Shaping a nanobody against a pyridoxamine 5'-phosphate oxidase putative domain

A binding site built from exposed strands and flanking loops poses a mixed chemical problem. Nonpolar side chains need to be shielded from water, while nearby polar and charged groups need either a partner or continued access to solvent. The target here was a site of this kind on a pyridoxamine 5'-phosphate oxidase putative domain-containing protein from Verrucomicrobiota, and the binder was a 125-residue nanobody. Nothing was measured experimentally: all structures and binding effects are computational predictions.

Target sequence, possibly one domain of the protein: MQTEDIRALLQAAPFKPFTVFTVSEKAYPVPHPDFAFLTPNGQMLIIARTDTGAVDLLDVPLIARIEVPARSARKR

Starting nanobody: QVQLVESGGGVVQTGDSLMLSCTVSGHTSSILANGWFRQTPRKQREFVAAIIVSVGFAIYGNSVKGRFTVSRDNAKNMVYLRMNSLKPEDTAVYFCAVLLIGRLNFDRAEKYAYWGQGTQVTVSS

The predicted pose of the binder on its target:
Amino acid sequence: MQTEDIRALLQAAPFKPFTVFTVSEKAYPVPHPDFAFLTPNGQMLIIARTDTGAVDLLDVPLIARIEVPARSARKR
Amino acid sequence: QVQLVESGGGVVQTGDSLMLSCTVSGHTSSILANGWFRQTPRKQREFVAAIIVSVGFAIYGNSVKGRFTVSRDNAKNMVYLRMNSLKPEDTAVYFCAVLLIGRLNFDRAEKYAYWGQGTQVTVSS
């Protein structure tokens, strides 16, 4: 996964919630930009679980895909 | 309530190393991260480094370019900032601070809940 794609998702105005998936298909939802942090060197994405406050450290190159829910997308 | 006390500041020469210490005391069970910030007159506090308590992972601001290392001694509730290859532009008051569990605002000074008094670092050319 490209660092700049993740940065764009985190900086979007308005913010669109998204979910990050690893190669094992484990899901890491990002419901608000404050629950993810892209390190300044762009190599790690840190995600907090909103229910527990636990953190997960994801290597950006090893992120398999990102899902933006279709219901949040508005088409004209 | 959390109390923080910095120490180790001083006057050093360009190229020198210095280690800052921060003693963290009080109710420490809700700490997400210990952060280091620095401030010069006329500027906002600049993010230097943070360490995530639960996993020991360190985050660095771009301006320190691998010259600084943040670490934590969990048994002593001590946080350290080792500063190598110091430059005159590193001259500042250095603050340690606490970010509570919740949002991952590691580099946003206004989101840190508790602050030390600061320690002056002066780097002579």

Residues are numbered sequentially along each chain, without an antibody numbering scheme. In the starting model, the nanobody met the target through two loops, CDR2 and CDR3. Each variant was made from, and compared with, the best design up to that point, called the working design.

1. Adding I101->G to the binder was predicted to make binding tighter. In CDR3, I101 had only grazed target G53, and the glycine made no lasting contact with the target, so the contacts did not explain the gain. Removing a bulky, branched side chain may have let the loop settle more comfortably. G101 was carried forward.

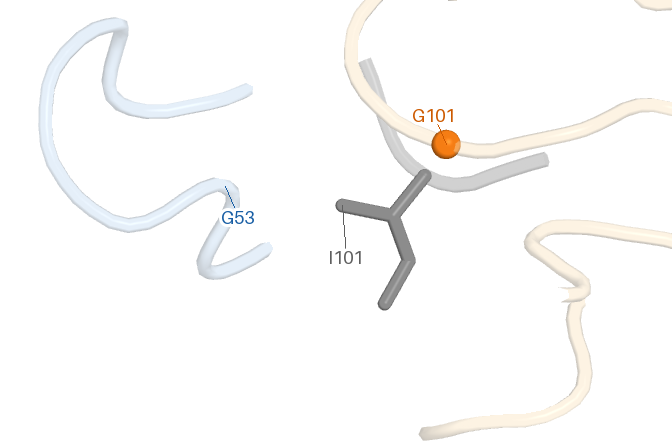
I101->G near target G53, with the old side chain in gray, the new one in orange and the target's residues in blue. Here and below, any dashes link polar atoms that lie close in one sampled model; some don't hold up in repeat predictions, and the text doesn't count them.

2. The L104->I variant was expected to bind much less tightly than the working design. CDR3 residue L104 lay against target F35, A36, F37, I46, I47 and A48, and formed a backbone-to-backbone hydrogen bond with target D34. Isoleucine kept all of these, and binder N105 even gained a hydrogen bond to D34, leaving no obvious cause for the loss. Isoleucine branches closer to the backbone than leucine and may have fitted the same hydrophobic surface less well. L104 stayed.

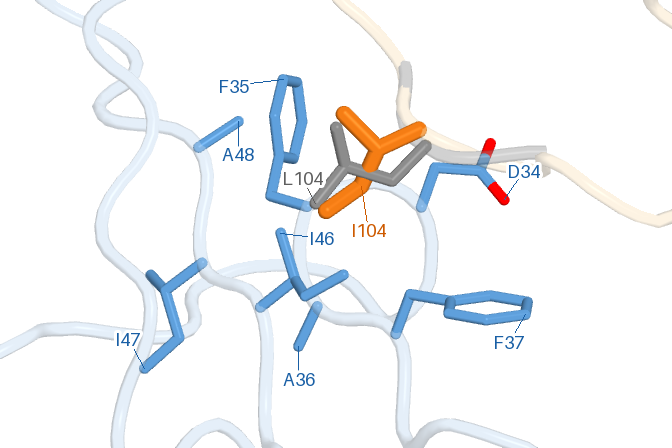
L104->I with target D34, F35, A36, F37, I46, I47 and A48.

3. F57->E weakened predicted affinity for the target. The ring of F57, in CDR2, had covered target T39, M44, I46 and L57, whereas glutamate found no stable contact. A carboxylate is costly to remove from water and offers little to a mostly nonpolar patch, which probably accounted for the decline. The mutation was dropped.

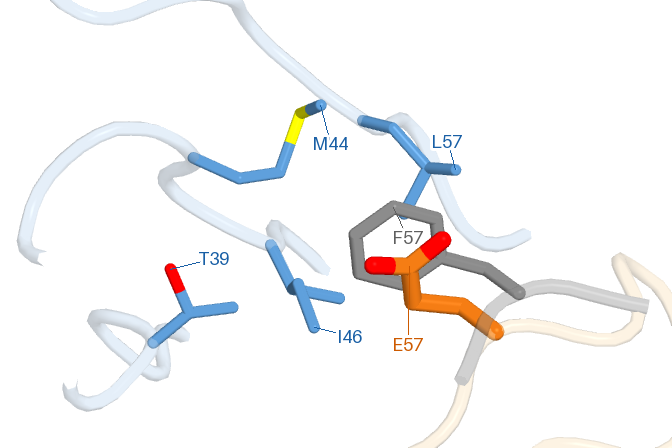
F57->E with target T39, M44, I46 and L57.

4. Introducing I59->V + R103->K was predicted to make binding much weaker. In CDR2, I59 had touched target F37 and I46, but the shorter valine reached only F37. In CDR3, lysine preserved arginine's salt bridge to target D34 and its contacts with D34 and F35. Elsewhere, binder F106 lost target I46 and binder N105 gained a hydrogen bond to D34. Thinner coverage of I46 was a plausible cause, although the two mutations could not be judged separately. Neither was kept.

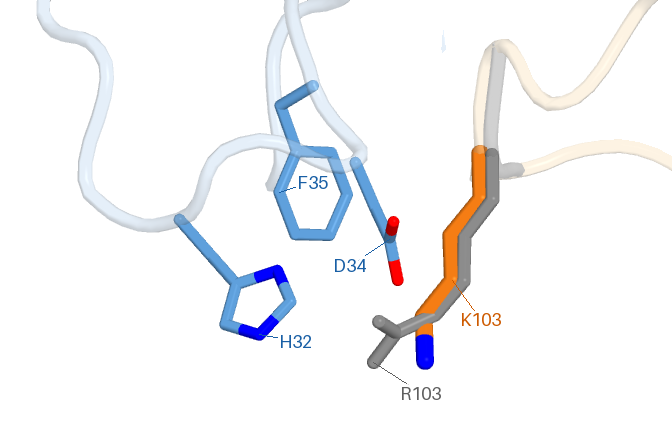
R103->K with target H32, D34 and F35.

5. The F57->I variant was modelled as binding far less tightly than the working design. Where phenylalanine had spanned target T39, M44, I46 and L57, isoleucine merely brushed L57. Together with the glutamate result, this suggested that hydrophobicity alone was not enough and that the patch called for the reach and flat face of an aromatic ring. F57 remained.

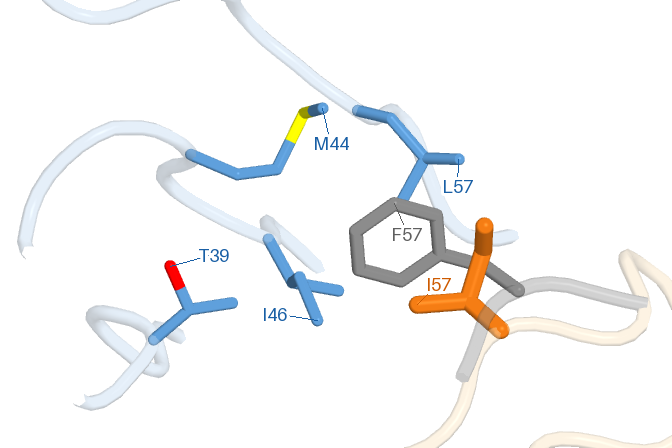
F57->I with target T39, M44, I46 and L57.

6. F106->M lowered computed affinity. This CDR3 phenylalanine had rested on both target F37 and I46, and methionine held on to F37 alone. A flexible chain probably bridged the two less effectively than a rigid ring. Binder N105 again picked up a hydrogen bond to target D34, but this did not compensate, and the variant was set aside.

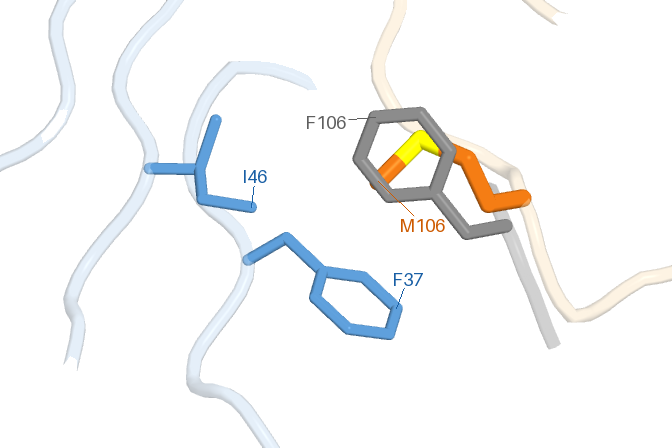
F106->M with target F37 and I46.

7. Putting I52->Y into the binder was predicted to weaken binding greatly. CDR2 residue I52 had sat against target I46, while tyrosine lay against target V55 instead. The larger, more polar side chain apparently could not take the place of a compact aliphatic one, and its new contact was a poor exchange. I52 was retained.

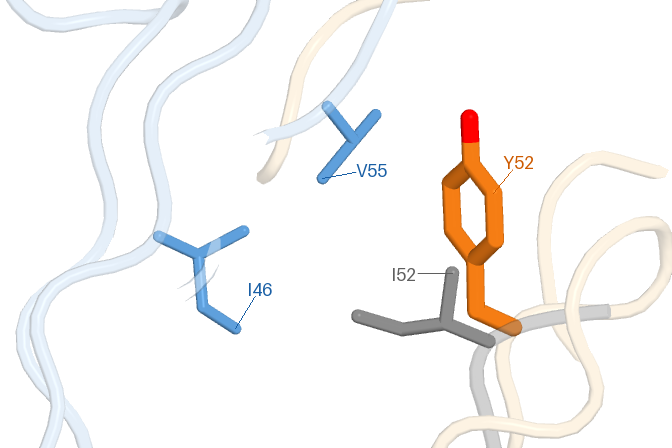
I52->Y with target I46 and V55.

8. The N105->H + A109->P variant was expected to bind more tightly than the working design. In CDR3, N105 had made only glancing contact with target D34, whereas histidine both leaned against it and formed a hydrogen bond. Position 109 stayed clear of the target before and after, though proline may have stiffened the loop. Target T39 also passed from binder F57 to binder I59. The histidine offered the more visible explanation, but the gain belonged to the pair, and both mutations were carried forward.

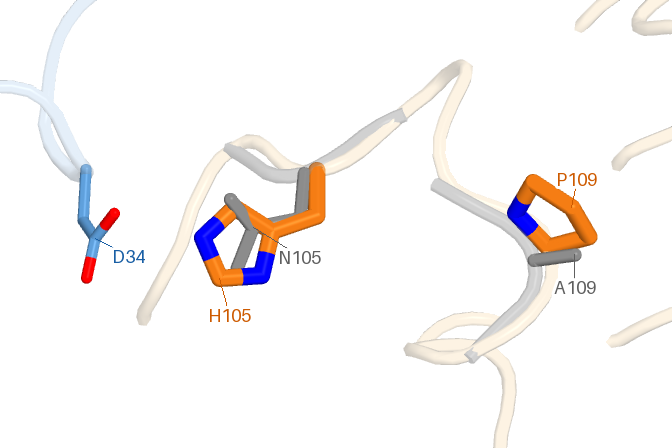
N105->H + A109->P with target D34.

9. H105->E sharply reduced predicted affinity. Histidine's hydrogen bond and close fit with target D34 gave way to a carboxylate placed near the aspartate's own negative charge. Repulsion, added to the loss of a hydrogen-bond donor, was the likely cause. The working design kept H105.

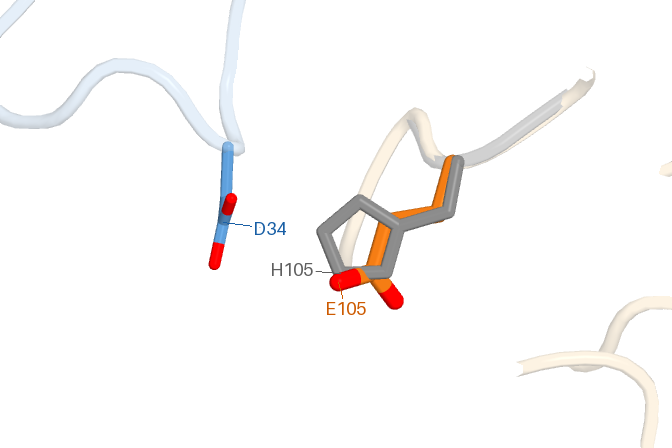
H105->E with target D34.

10. Adding L104->D + F106->L was predicted to make binding much weaker. The variant could not be placed reliably on the target, so its contacts could not be read. Previously, binder L104 had occupied the nonpolar surface formed by target F35 to F37 and I46 to A48, with F106 beside it on F37 and I46. Putting a charge there, close to target D34, while also removing a ring was probably too disruptive, but the share of each mutation was unknown. Both were discarded.

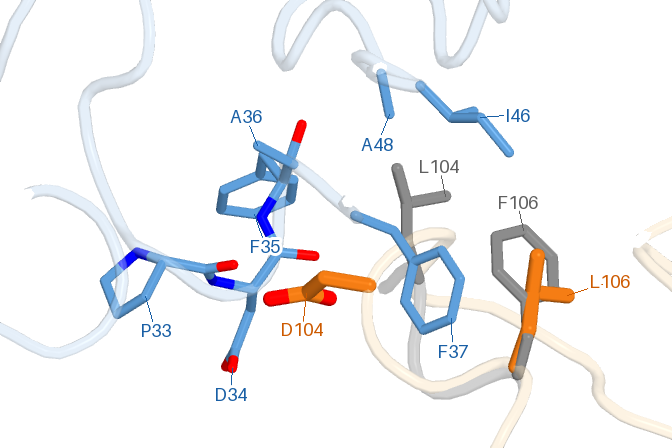
L104->D + F106->L, overlaid on the earlier design's pose, with target D34, F35, F37, I46 and their neighbours.

11. The I59->L + D107->S variant was computed to bind less tightly than the working design. Binder I59 had reached target F37, T39 and I46, but leucine touched only F37. In CDR3, serine gave up the contact that D107 had made with F37. Binder F106 also lost I46 and framework residue N62 lost target P40, although binder F57 regained T39. The interface seemed to have loosened in several places, with neither mutation clearly responsible, and the pair was not adopted.

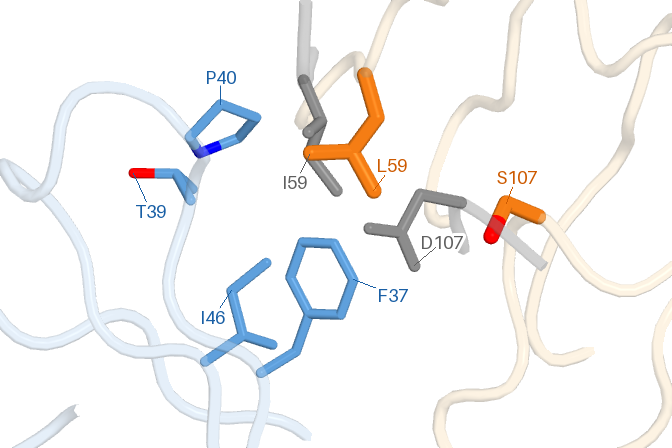
I59->L + D107->S with target F37, T39, P40 and I46.

12. I52->T caused a large drop in predicted affinity. Isoleucine had been in contact with target I46, but with threonine the model gave no trustworthy binding arrangement. Threonine branches in the same way but is smaller and carries a hydroxyl. Since the larger tyrosine had also fared badly, this position appeared to need both the size and the nonpolar character of isoleucine. I52 stayed.

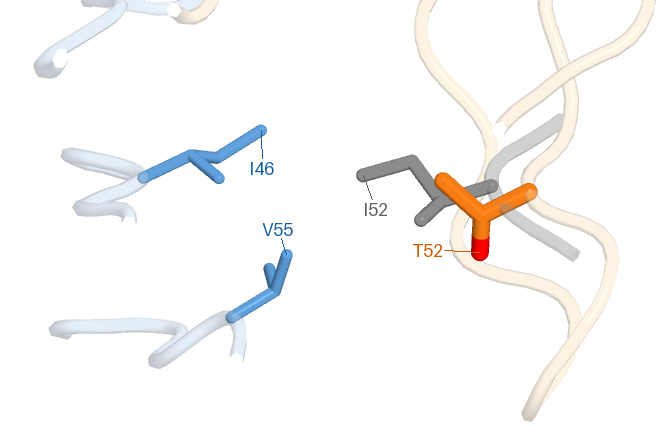
I52->T, overlaid on the earlier design's pose, with target I46 and V55.

13. Introducing V55->L + D107->W was predicted to weaken binding substantially. Binder V55, in CDR2, had by now come to rest on target L57, and leucine contacted target V55 instead. Tryptophan touched target F37, as the aspartate had. Binder F57 regained target T39, but binder I59, N62 and F106 lost target T39, P40 and I46, respectively. The added bulk at one or both positions may have nudged the nanobody out of its fit. Neither mutation was kept.

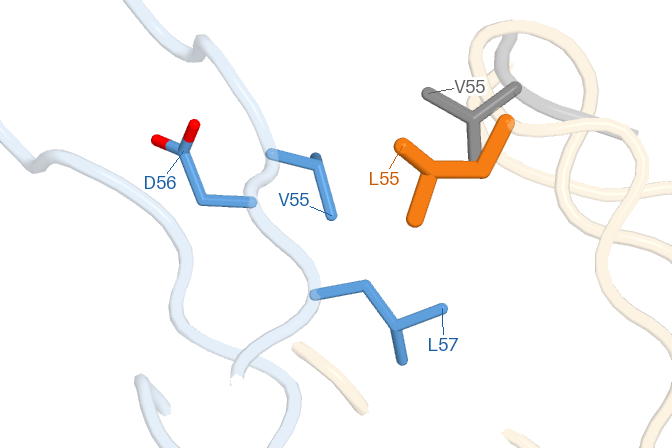
Binder V55->L with target V55, D56 and L57.

14. The I52->F + I59->P variant was expected to bind far less tightly than the working design. Both CDR2 isoleucines had touched target I46, and I59 had also met F37 and T39. Without them, the position of the nanobody was too uncertain to assign contacts. The ring may have been too large at 52, and proline may have distorted the backbone at 59, but these effects could not be separated. The variant was rejected.

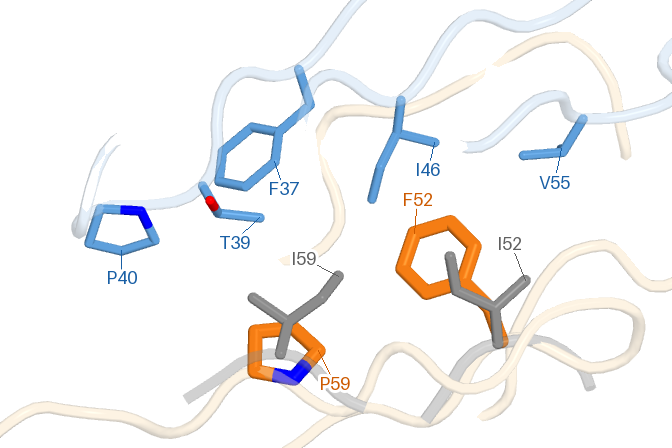
I52->F + I59->P with target F37, T39, P40, I46 and V55.

15. F106->P greatly weakened modelled affinity. Like methionine, proline kept target F37 but lost I46. The changes also spread: binder I52 lost I46, binder I59 moved from target T39 to P40, and binder N62 lost P40, while binder V55 and F57 picked up target V55 and T39, respectively. Proline's short reach and constrained backbone probably shifted the wider interface. F106 remained.

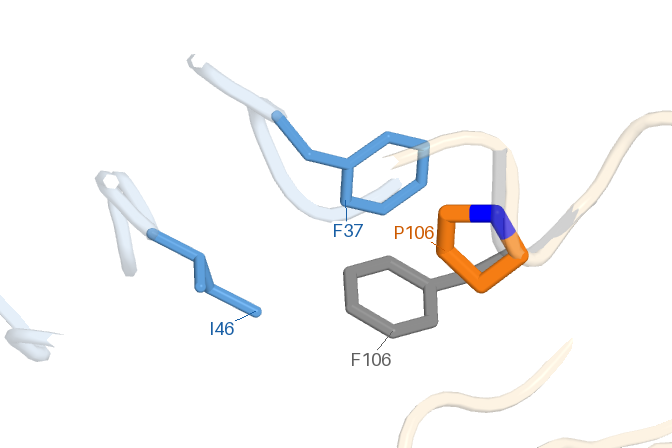
F106->P with target F37 and I46.

16. Adding G102->I + A113->D was predicted to make binding tighter. In CDR3, G102 had scarcely reached target F35, whereas isoleucine nestled against F35, T50 and G53. Position 113, also in CDR3, made no persistent target contact as either residue, and binder I59 lost target T39. Filling unused space at the edge of the site was a plausible source of the gain, though an indirect contribution from D113 could not be excluded. Both mutations entered the working design.

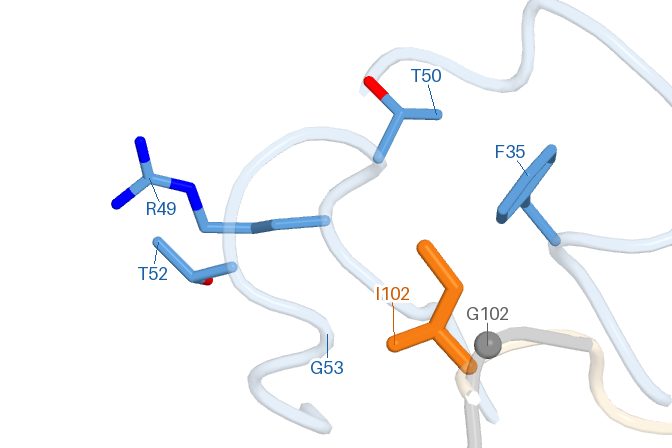
G102->I with target F35, R49, T50, T52 and G53.

17. The F57->Y variant was expected to bind about as well as the working design. Tyrosine covered target M44, I46 and L57 just as phenylalanine did, with no evident benefit from its hydroxyl. Set beside the glutamate and isoleucine results, this supported the inference that the aromatic ring was what mattered. With no clear gain, F57 was retained.

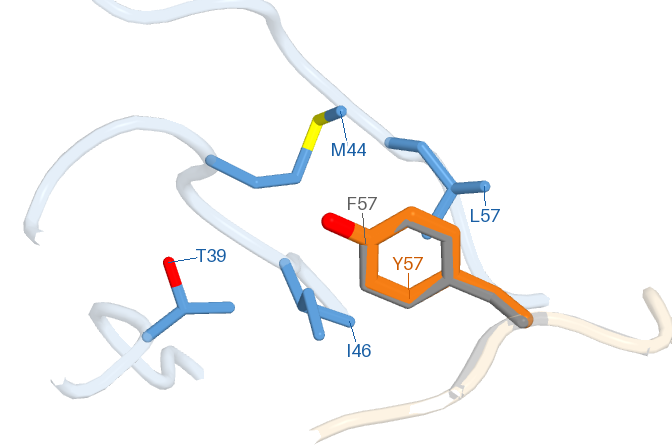
F57->Y with target T39, M44, I46 and L57.

18. V55->T left predicted affinity essentially unchanged. Threonine, close to valine in size and shape, preserved the contact with target L57, and binder F57 regained target T39. This position apparently tolerated a hydroxyl when the shape was conserved. The working design kept V55.

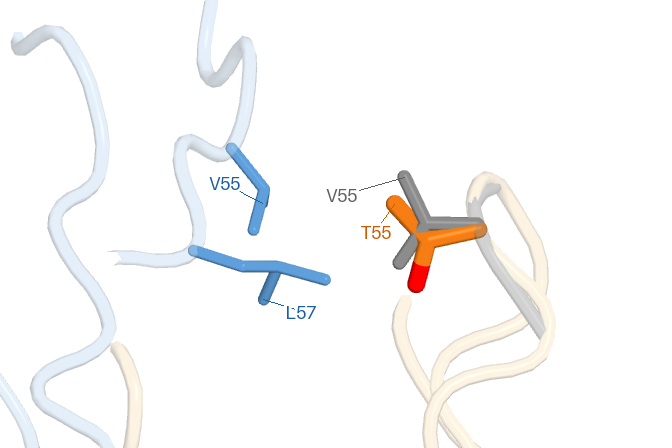
Binder V55->T with target V55 and L57.

The best design overall came from variant 16 and carried I101->G + G102->I + N105->H + A109->P + A113->D, all in CDR3. It was predicted to bind far better than the starting nanobody, and its interface was modelled with confidence.

Final nanobody: QVQLVESGGGVVQTGDSLMLSCTVSGHTSSILANGWFRQTPRKQREFVAAIIVSVGFAIYGNSVKGRFTVSRDNAKNMVYLRMNSLKPEDTAVYFCAVLLGIRLHFDRPEKYDYWGQGTQVTVSS

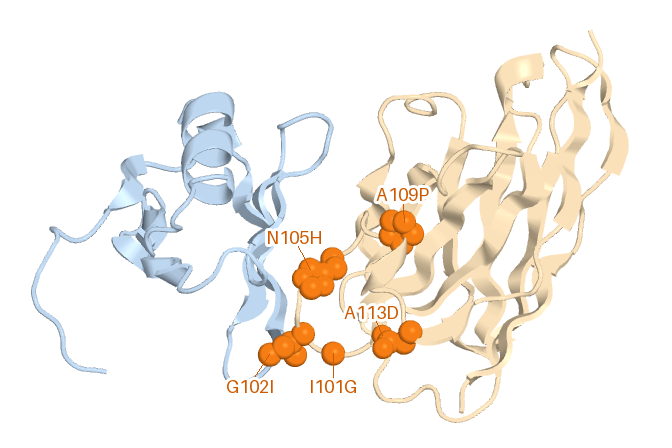
The whole final complex, with the target in pale blue, the binder in pale orange and the side chains that differ from the start as orange spheres.

The predictions favored a binder that closely covered the target's nonpolar strand surface around F37 and I46. That meant leucine at binder position 104, phenylalanine at 106, isoleucine at 52, and an aromatic ring at 57 lying across target M44, I46 and L57. Isoleucine at 59 also looked worth keeping, although it was only ever changed alongside another residue. Every variant in which position 106 lost contact with I46 was predicted to bind more weakly.

Around target D34, the favored design combined a salt bridge from R103, a backbone hydrogen bond from L104 and a hydrogen bond from H105. It also had glycine at 101 and an isoleucine at 102 reaching toward target F35, T50 and G53, while binder position 55 accepted either valine or threonine. The separate benefits of I102, H105, P109 and D113 remained unresolved because they arrived in pairs.

The predictions argued against negative charge beside D34 or on the nonpolar patch, against removing the rings at 57 and 106, and against a bulkier or more polar residue at 52. At the centre of this site, even exchanging leucine for isoleucine carried a large predicted cost, so the models favored preserving the shape of the hydrophobic core and seeking gains around its rim.